# Shaping a minibinder against an ACT domain

The binder covered an exposed β-strand edge on an ACT domain-containing protein from Pseudomonadota, together with the neighbouring helix and the loops around them. Hydrophobic side chains lay between that strand and helix, with charged ones along the margins.

Target sequence: MSSQEFSLLRLRVVADADPGVLARVLERFQNLNVLPRRVVAELGTTGMFHIQVDIATVPENTLTLIAAKLGQVPSIMNAYWHRT

Starting binder, 90 residues: EEDVLALIEIEFEPDGRSAFKAFDILVKAEREASENRDSNEESFKEFLIKVFELFAKNFKDTPFKITFRIRDDDDDDREDVEFEFRKPDD

The two are predicted to dock like this:
């Protein structure tokens, strides 16, 4: 266990700050019983929401599907993930 | 982007039942705040208030940290506020 290096997967979402958009992002993980390590939501002066979800326990293919599905939400401008 | 009006950051304990409860409350708070707001800024501010209220009510001794930041562009009283939810000392 101690020899295992943890690399968090980081989902980033840029959205218009429509009501409920943060919930739509978080519900993807809630429905999978996946607990994020960290959630950050920032509302900027331009009216854009910057959402970050750090996860250690989801397969990369699953996160790819989550990002793709989020990208189809009208208020979401971009959804992607990367390793940290 | 360069200026943040409001922010929340929450770290969850990796393996805690309390951490899953906290995450469920976060989702519930956002859903409830979003149902009754006319503007995105008001919805997010209501969300922050509801998160604080529900966490304070439900988690007196769960170790997690929440950071709030709220900026008022029409006022020189800009404050960053940080809370840590843990077991009370008293």
């Amino acid at each position: 266990m101690s020899s295992q290096e943890f690399s968090l997967l980081r989902l980033r979402v840029v959205a218009d700050a429509d009501p409920g958009v943060l919930a739509r992002v978080l519900e993807r993980f809630q429905n999978l019983n996946v607990l994020p390590r960290r959630v950050v939501a920032e509302l900027g002066t331009t009216g854009m929401f910057h959402i970050q979800v750090d996860i250690a326990t989801v397969p990369e293919n699953t996160l790819t599907l989550i990002a793709a599905k989020l990208g189809q939400v009208p208020s979401i401008m971009n959804a992607y993930w990367h390793r940290t | 982007e360069e200026d943040v009006l409001a922010l929340i950051e929450i770290e969850f304990e990796p393996d805690g039942r309390s951490a899953f409860k906290a995450f469920d409350i976060l989702v519930k708070a956002e859903r409830e705040a979003s149902e009754n707001r006319d503007s995105n800024e008001e919805s997010f501010k209501e969300f922050l208030i509801k998160v604080f209220e529900l966490f304070a009510k439900n988690f007196k001794d769960t170790p997690f940290k929440i950071t709030f930041r709220i900026r008022d562009d029409d006022d020189d009283d800009r404050e960053d506020v940080e809370f840590e939810f843990r077991k009370p000392d008293d």

The binder's first strand paired with the target's edge from Arg37 to Leu43. Its first helix lay against the target helix spanning Pro19 to Gln30, and its second approached the target's Leu22, Leu43 and Phe49. All structures and effects on binding here are computed, plausible estimates that were never measured. Mutated residues always belong to the binder.

## Candidate 1

With arginine in place of both Leu7 and Phe20, and serine in place of Glu30, predicted binding was improved. Arg7 turned a simple contact with the target's Glu42 into a salt bridge, and Arg20 hydrogen-bonded to the backbone of target Asn33. Ser30 gave up a hydrogen bond to target Gly20 but still fitted against Leu22 and Ala23, where a small, neutral side chain may be more comfortable. The contributions could not be separated, and all three mutations were carried forward.

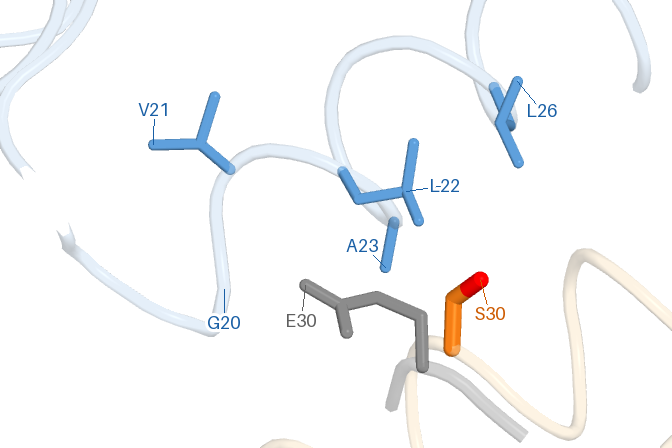
Serine (new, orange) in place of Glu30 (old, gray), near target Gly20, Leu22 and Ala23 (blue). Here and below, any dashes link polar atoms that lie close in one sampled model; the description keeps to bonds found in a majority of the models.

## Candidate 2

Threonine in place of Glu2 and Val27, with leucine in place of Ile8, left predicted binding unchanged. Thr2 lost the hydrogen bonds to target Thr46 and His50, Leu8 preserved the backbone pairing with target Ala41, and Thr27 added contact with target Glu27. The best design so far remained candidate 1.

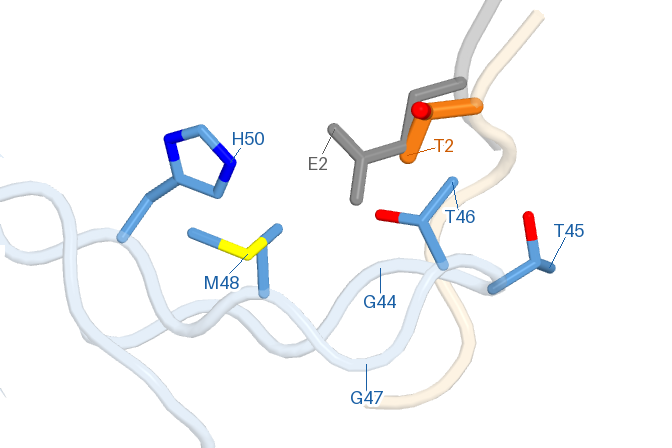
Threonine in place of Glu2, near target Thr46 and His50.

## Candidate 3

Leucine in place of Ile8, aspartate in place of Glu11 and alanine in place of Val27 were expected to have little effect on affinity and were not kept. Leu8 again paired with target Ala41, and the shorter Asp11 still reached target Arg38. Ala27 lost the target's Gln30 but retained its Leu26.

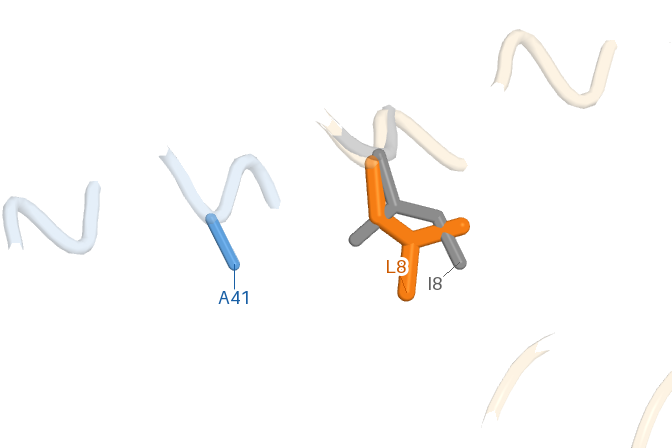
Leucine in place of Ile8, beside target Ala41.

## Candidate 4

Threonine in place of Val27 and valine in place of Phe44 were predicted to stabilize the complex, and this became the best design so far. Despite its smaller size, Val44 touched the same target residues as the ring had: Ala17, Asp18, Pro19, Leu43 and Phe49. Thr27 shifted from target Gln30 toward Ala23, while the binder's Ser30 gained a hydrogen bond to the backbone of target Pro19. Less bulk may have let the helices settle better. Thr27 had brought no gain in candidate 2, which hints at Val44 without isolating it.

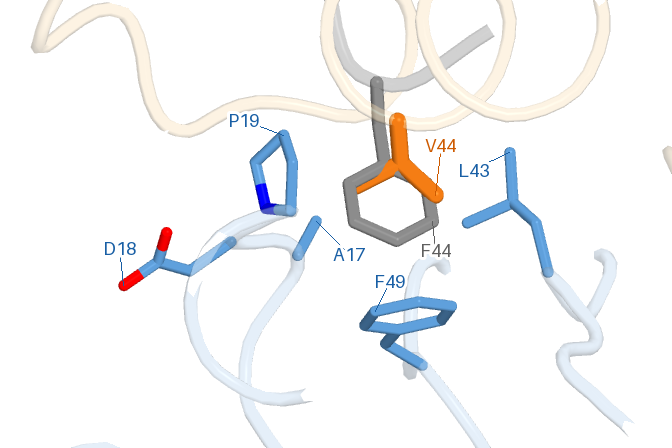
Valine in place of Phe44, among target Ala17, Pro19, Leu43 and Phe49.

## Candidate 5

Predicted binding held steady with lysine in place of Arg31 and glycine in place of Ser43, and neither was adopted. Lysine preserved the positive charge and the salt bridge to target Glu27. Glycine gave up most of a contact with target Pro19, at no apparent cost.

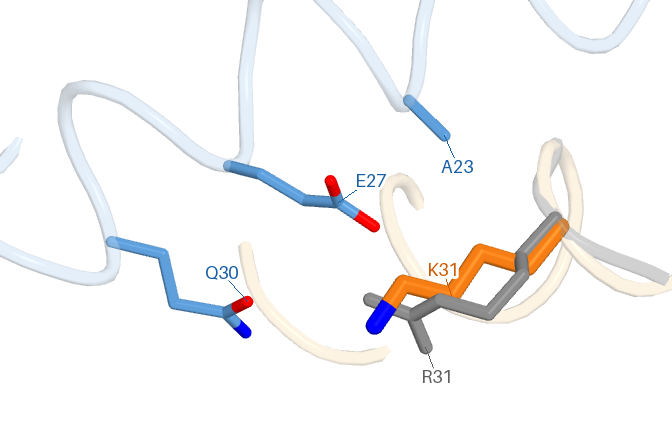
Lysine in place of Arg31, facing target Glu27.

## Candidate 6

Glutamine in place of Asp15, proline in place of Ser39 and Glu41, and threonine in place of Asn40 were together expected to enhance affinity. Asp15 had had no lasting partner, whereas Gln15 hydrogen-bonded to the backbone of target Leu35 and Pro36. Nearby, the binder's Glu13 gained a salt bridge to target Arg37.

Pro39 stayed against target Asp18, Thr40 kept the backbone bond to target Ala17, and Pro41 added Ala17 to its contacts with target Leu43 and Gly47. The prolines may have stiffened the entrance to the second helix, and Pro41 removed a charge from a largely nonpolar spot. All four mutations passed into the best design so far.

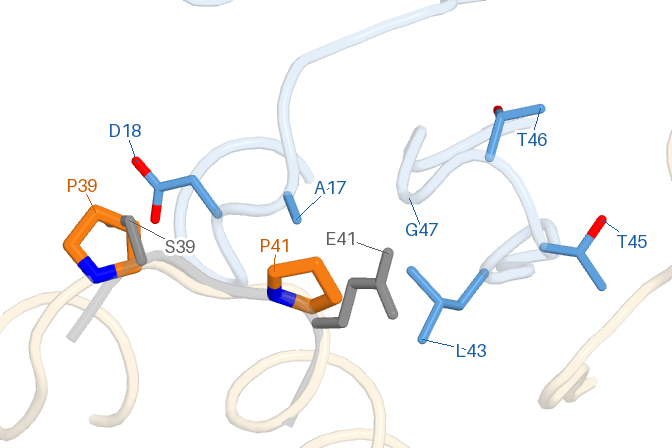
Proline in place of Ser39 and Glu41, near target Ala17, Asp18, Leu43 and Gly47.

## Candidate 7

Phenylalanine in place of Glu9, glutamine in place of Arg20 and alanine in place of Ser34 left predicted binding about the same, so candidate 6 stood. Phe9 lay against target Arg38 and Val40 without the salt bridge, Gln20 lost the bond to target Asn33, and Ala34 met target Pro19. Either those polar links mattered little or the new packing compensated.

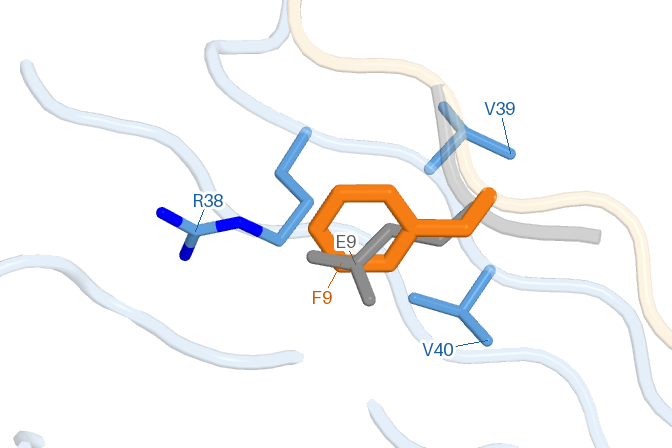
Phenylalanine in place of Glu9, over target Arg38 and Val40.

## Candidate 8

Tyrosine in place of both Phe23 and Val44 was predicted to destabilize the complex and was dropped. The new hydroxyls bonded to the target backbone, at Leu26 and Ala41 respectively. Tyr23 retained its other contacts, but Tyr44 lost the target's Ala17, Asp18 and Pro19. Phenylalanine had reached that loop from position 44, so the hydroxyl may have been more troublesome than the ring, although Tyr23 could share the blame.

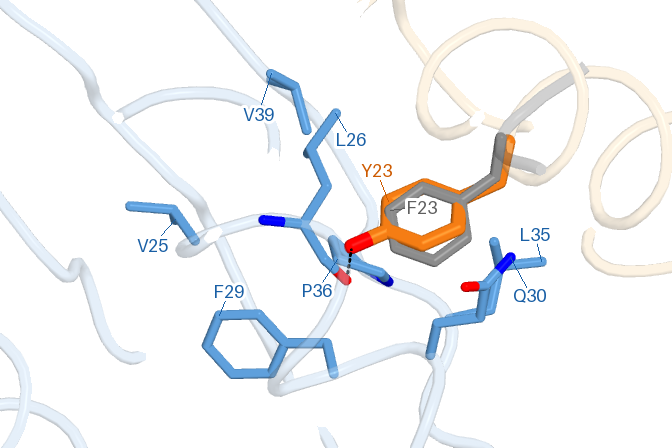
Tyrosine in place of Phe23, among target Leu26, Gln30, Leu35 and Pro36.

## Candidate 9

Predicted binding was reduced with threonine in place of Glu9, tyrosine in place of Asp24 and asparagine in place of Ser30, and the set was discarded. Thr9 lost the salt bridge to target Arg38, a loss tolerated in candidate 7. Tyr24 lost the hydrogen bond to target Gln30. Asn30 made neither of serine's bonds to the backbone of target Pro19 and Ala23, perhaps being too large for that close approach.

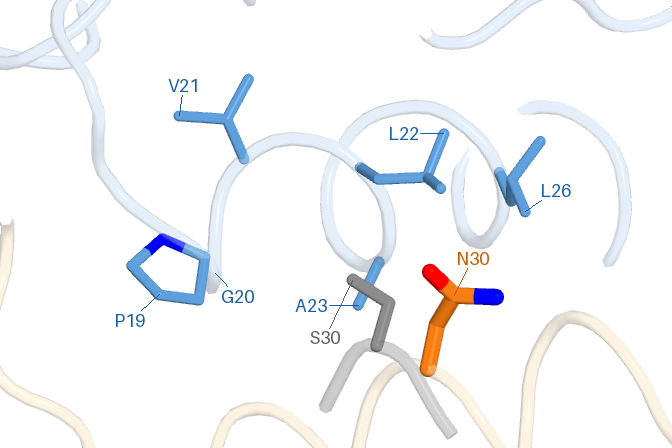
Asparagine in place of Ser30, beside target Pro19, Leu22 and Ala23.

## Candidate 10

Glycine in place of Glu2 and methionine in place of Ala6 made no appreciable difference to expected affinity and were set aside. Position 2 again let go of target Thr46 and His50. Met6 still bonded to target Leu43 through the backbone, an interaction that needs no particular side chain.

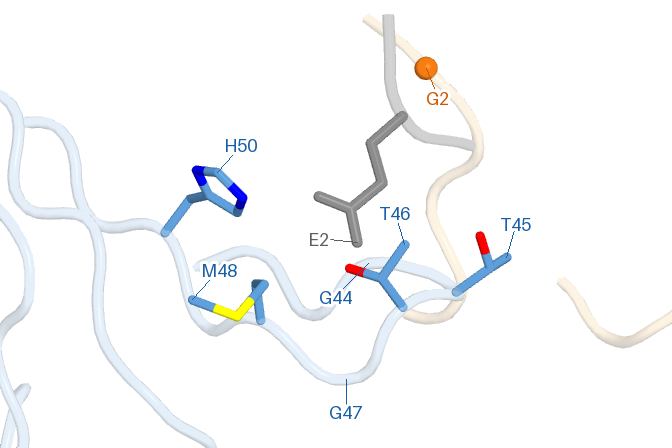
Glycine in place of Glu2, near target Thr45, Thr46 and His50.

## Candidate 11

With serine in place of Leu5 and glycine in place of Ser43, predicted binding was unchanged, and candidate 6 remained the best design so far. Ser5 lost target Gly44 but held the backbone bond to target Leu43. Position 43 of the binder only grazed the target before and after.

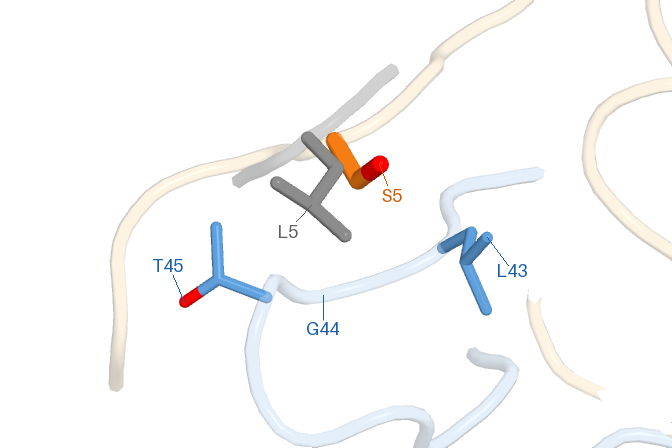
Serine in place of Leu5, along target Leu43 to Thr45.

## Candidate 12

Leucine in place of Glu2 and Pro39, tyrosine in place of Arg20 and glutamate in place of Asp24 were predicted to leave the complex about as stable, and none was retained. Hydrogen bonds from positions 2, 20 and 24 disappeared, including those to target His50, Asn33 and Gln30, while Leu39 still touched target Asp18. These polar links seemed dispensable.

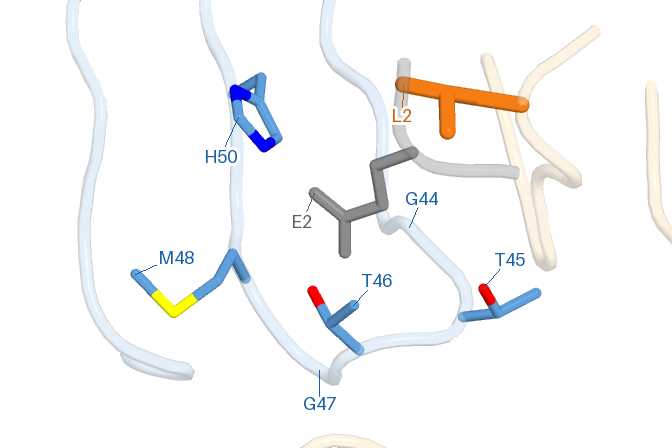
Leucine in place of Glu2, near target Thr46 and His50.

## Candidate 13

Aspartate in place of Ser30 and glycine in place of Leu48 were expected to reduce affinity sharply and were rejected. Asp30 kept the bond to target Ala23 but lost the one to Pro19, and it put a charge beside the target's hydrophobic Leu22. Gly48 no longer reached target Ala41 and may have left a cavity or loosened the second helix. Either mutation could have driven the loss.

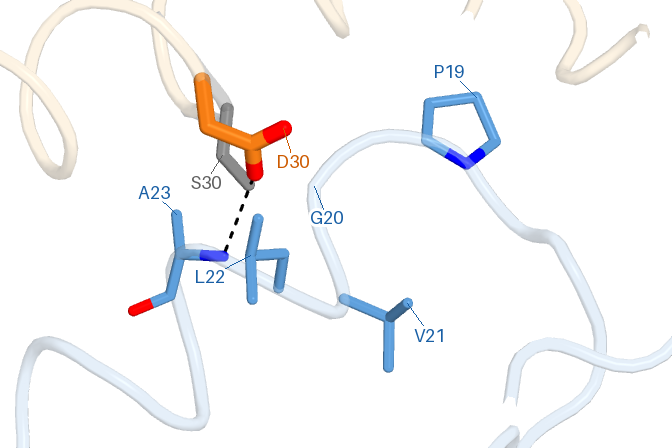
Aspartate in place of Ser30, against target Pro19, Leu22 and Ala23.

## Candidate 14

Predicted binding stayed level with tryptophan in place of Glu9 and aspartate in place of Pro39, so neither went forward. Trp9 covered target Arg38 and Val40 without a salt bridge. Asp39 brought a like charge close to target Asp18, and the contacts did not explain why this was tolerated.

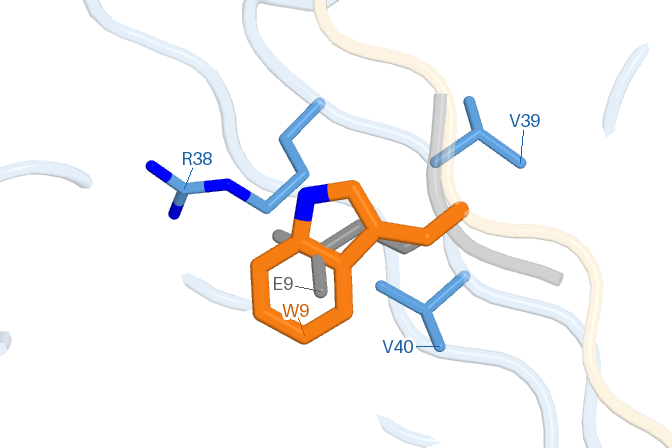
Tryptophan in place of Glu9, over target Arg38 and Val40.

## Candidate 15

Aspartate in place of Glu2, tryptophan in place of Phe47 and histidine in place of Leu48 left expected affinity unchanged and were not adopted. Asp2 fell short of glutamate's hydrogen bonds, while Trp47 maintained aromatic contact with target Pro19 and Leu22. His48 bonded to the backbone of target Ala41 and touched Phe49, so leucine itself did not appear essential.

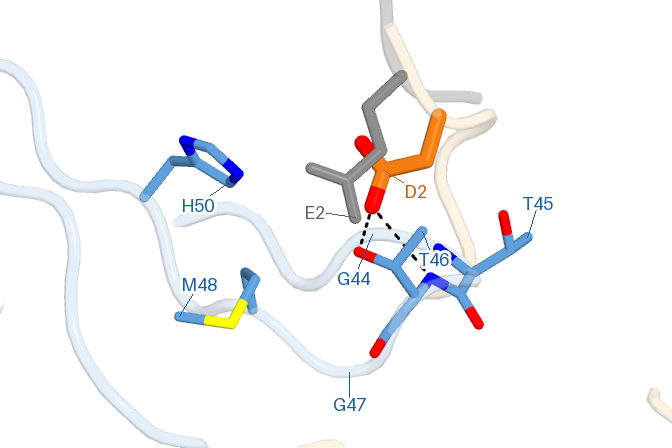
Aspartate in place of Glu2, near target Thr45 and Thr46.

## Candidate 16

Aspartate in place of Glu11, valine in place of Leu26 and methionine in place of Arg71 had no clear effect on predicted binding and were left behind. Asp11 again preserved the salt bridge to target Arg38. Val26 largely withdrew from the target's Leu22 and Leu26, and Met71 lost only a glancing contact with target Thr45.

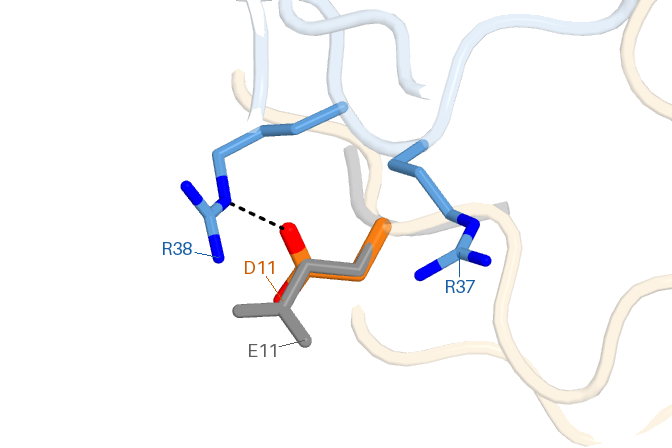
Aspartate in place of Glu11, beside target Arg37 and Arg38.

## Candidate 17

With tyrosine in place of Asp3 and Leu5, and glutamine in place of Glu9, the complex was predicted to be no more or less stable, and candidate 6 stood. The tyrosines lost backbone bonds to target Thr45 and Leu43, and Gln9 lost the salt bridge to target Arg38. This end of the pairing could apparently fray at little cost.

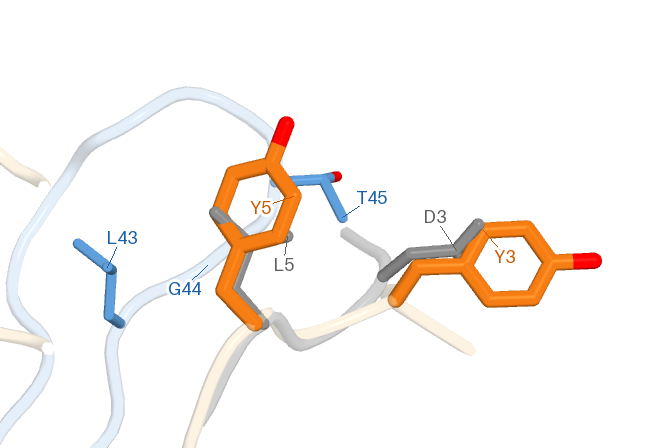
Tyrosine in place of Asp3 and Leu5, along target Leu43 to Thr45.

## Candidate 18

Phenylalanine in place of Leu5, lysine in place of Glu13 and serine in place of Thr40 left predicted binding unchanged and were not kept. Lys13 lost the salt bridge to target Arg37, but Phe5 and Ser40 preserved their backbone bonds to target Leu43 and Ala17.

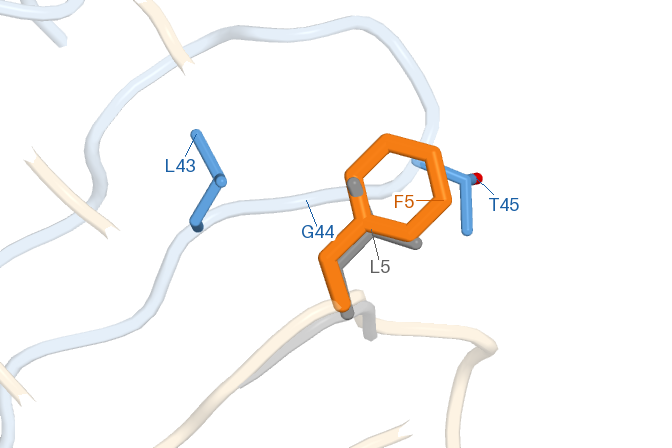
Phenylalanine in place of Leu5, against target Leu43 and Thr45.

## Candidate 19

Phenylalanine in place of Leu5, proline in place of Thr40, and tyrosine in place of Ser43 and Phe47 were predicted to destabilize the complex severely and were discarded. Phe5 made the same contacts as in candidate 18, so it was an unlikely cause. Proline, which has no amide hydrogen, lost the backbone bond to target Ala17 that asparagine, threonine and serine had all made. Both tyrosines met target Pro19, with Tyr47 bonding to its backbone. The broken loop contact, crowding around Pro19, or both may have been responsible.

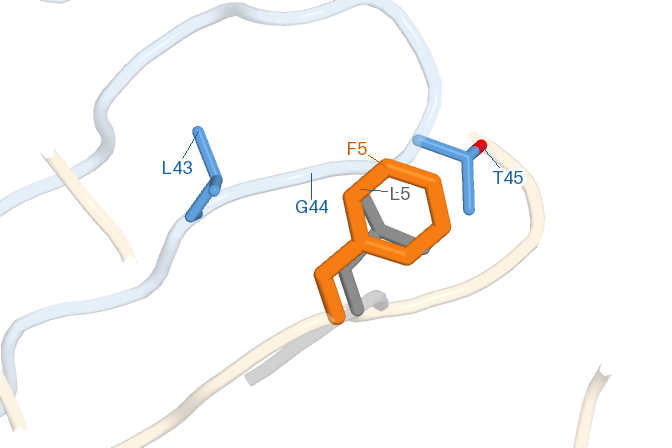
Phenylalanine in place of Leu5, beside target Leu43, Gly44 and Thr45.

## What the predictions favor at this surface

Candidate 6 was the best design overall, combining the mutations of candidates 1, 4 and 6. Its interface was modelled with confidence, and its predicted binding was greatly improved over the start.

Final sequence: EEDVLARIEIEFEPQGRSARKAFDILTKASREASENRDPTPESVKEFLIKVFELFAKNFKDTPFKITFRIRDDDDDDREDVEFEFRKPDD

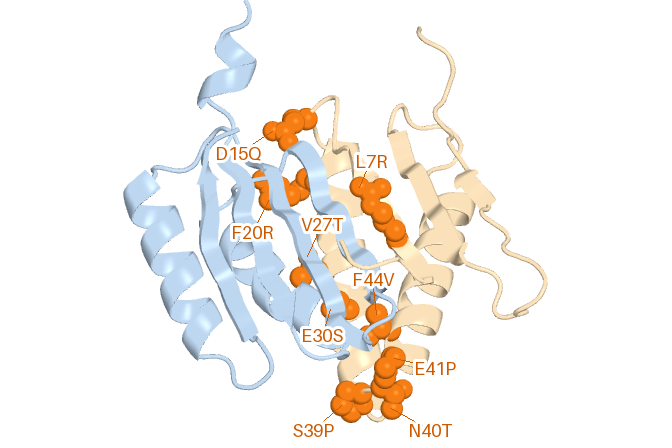
The final complex, with the target pale blue, the binder pale orange and side chains that differ from the start as orange spheres.

The predictions favored a binder strand, from Ala6 to Phe12, paired by its backbone with the target's edge from Leu43 to Arg37. Arginine at binder position 7 suited target Glu42, and either acidic residue at 11 suited target Arg38. Positions 2, 5 and 9 were permissive.

The hydrophobic surface was covered by the binder's Phe12 and Phe23 near target Leu35, a compact Val44 between the target's Ala17 loop and Phe49, and phenylalanine or tryptophan at 47 against target Pro19 and Leu22. The favored design also had a small serine at 30, glutamine at 15 reaching the target backbone, and proline at 41, preceded by a residue able to hydrogen-bond to target Ala17.

The predictions argued against asparagine or aspartate at 30, proline at 40, glycine at 48, and tyrosine at 23, 24, 43, 44 or 47, though each was tried only alongside other mutations. Fit around the target's Ala17 to Ala23 appeared to matter more than individual polar contacts at the rim.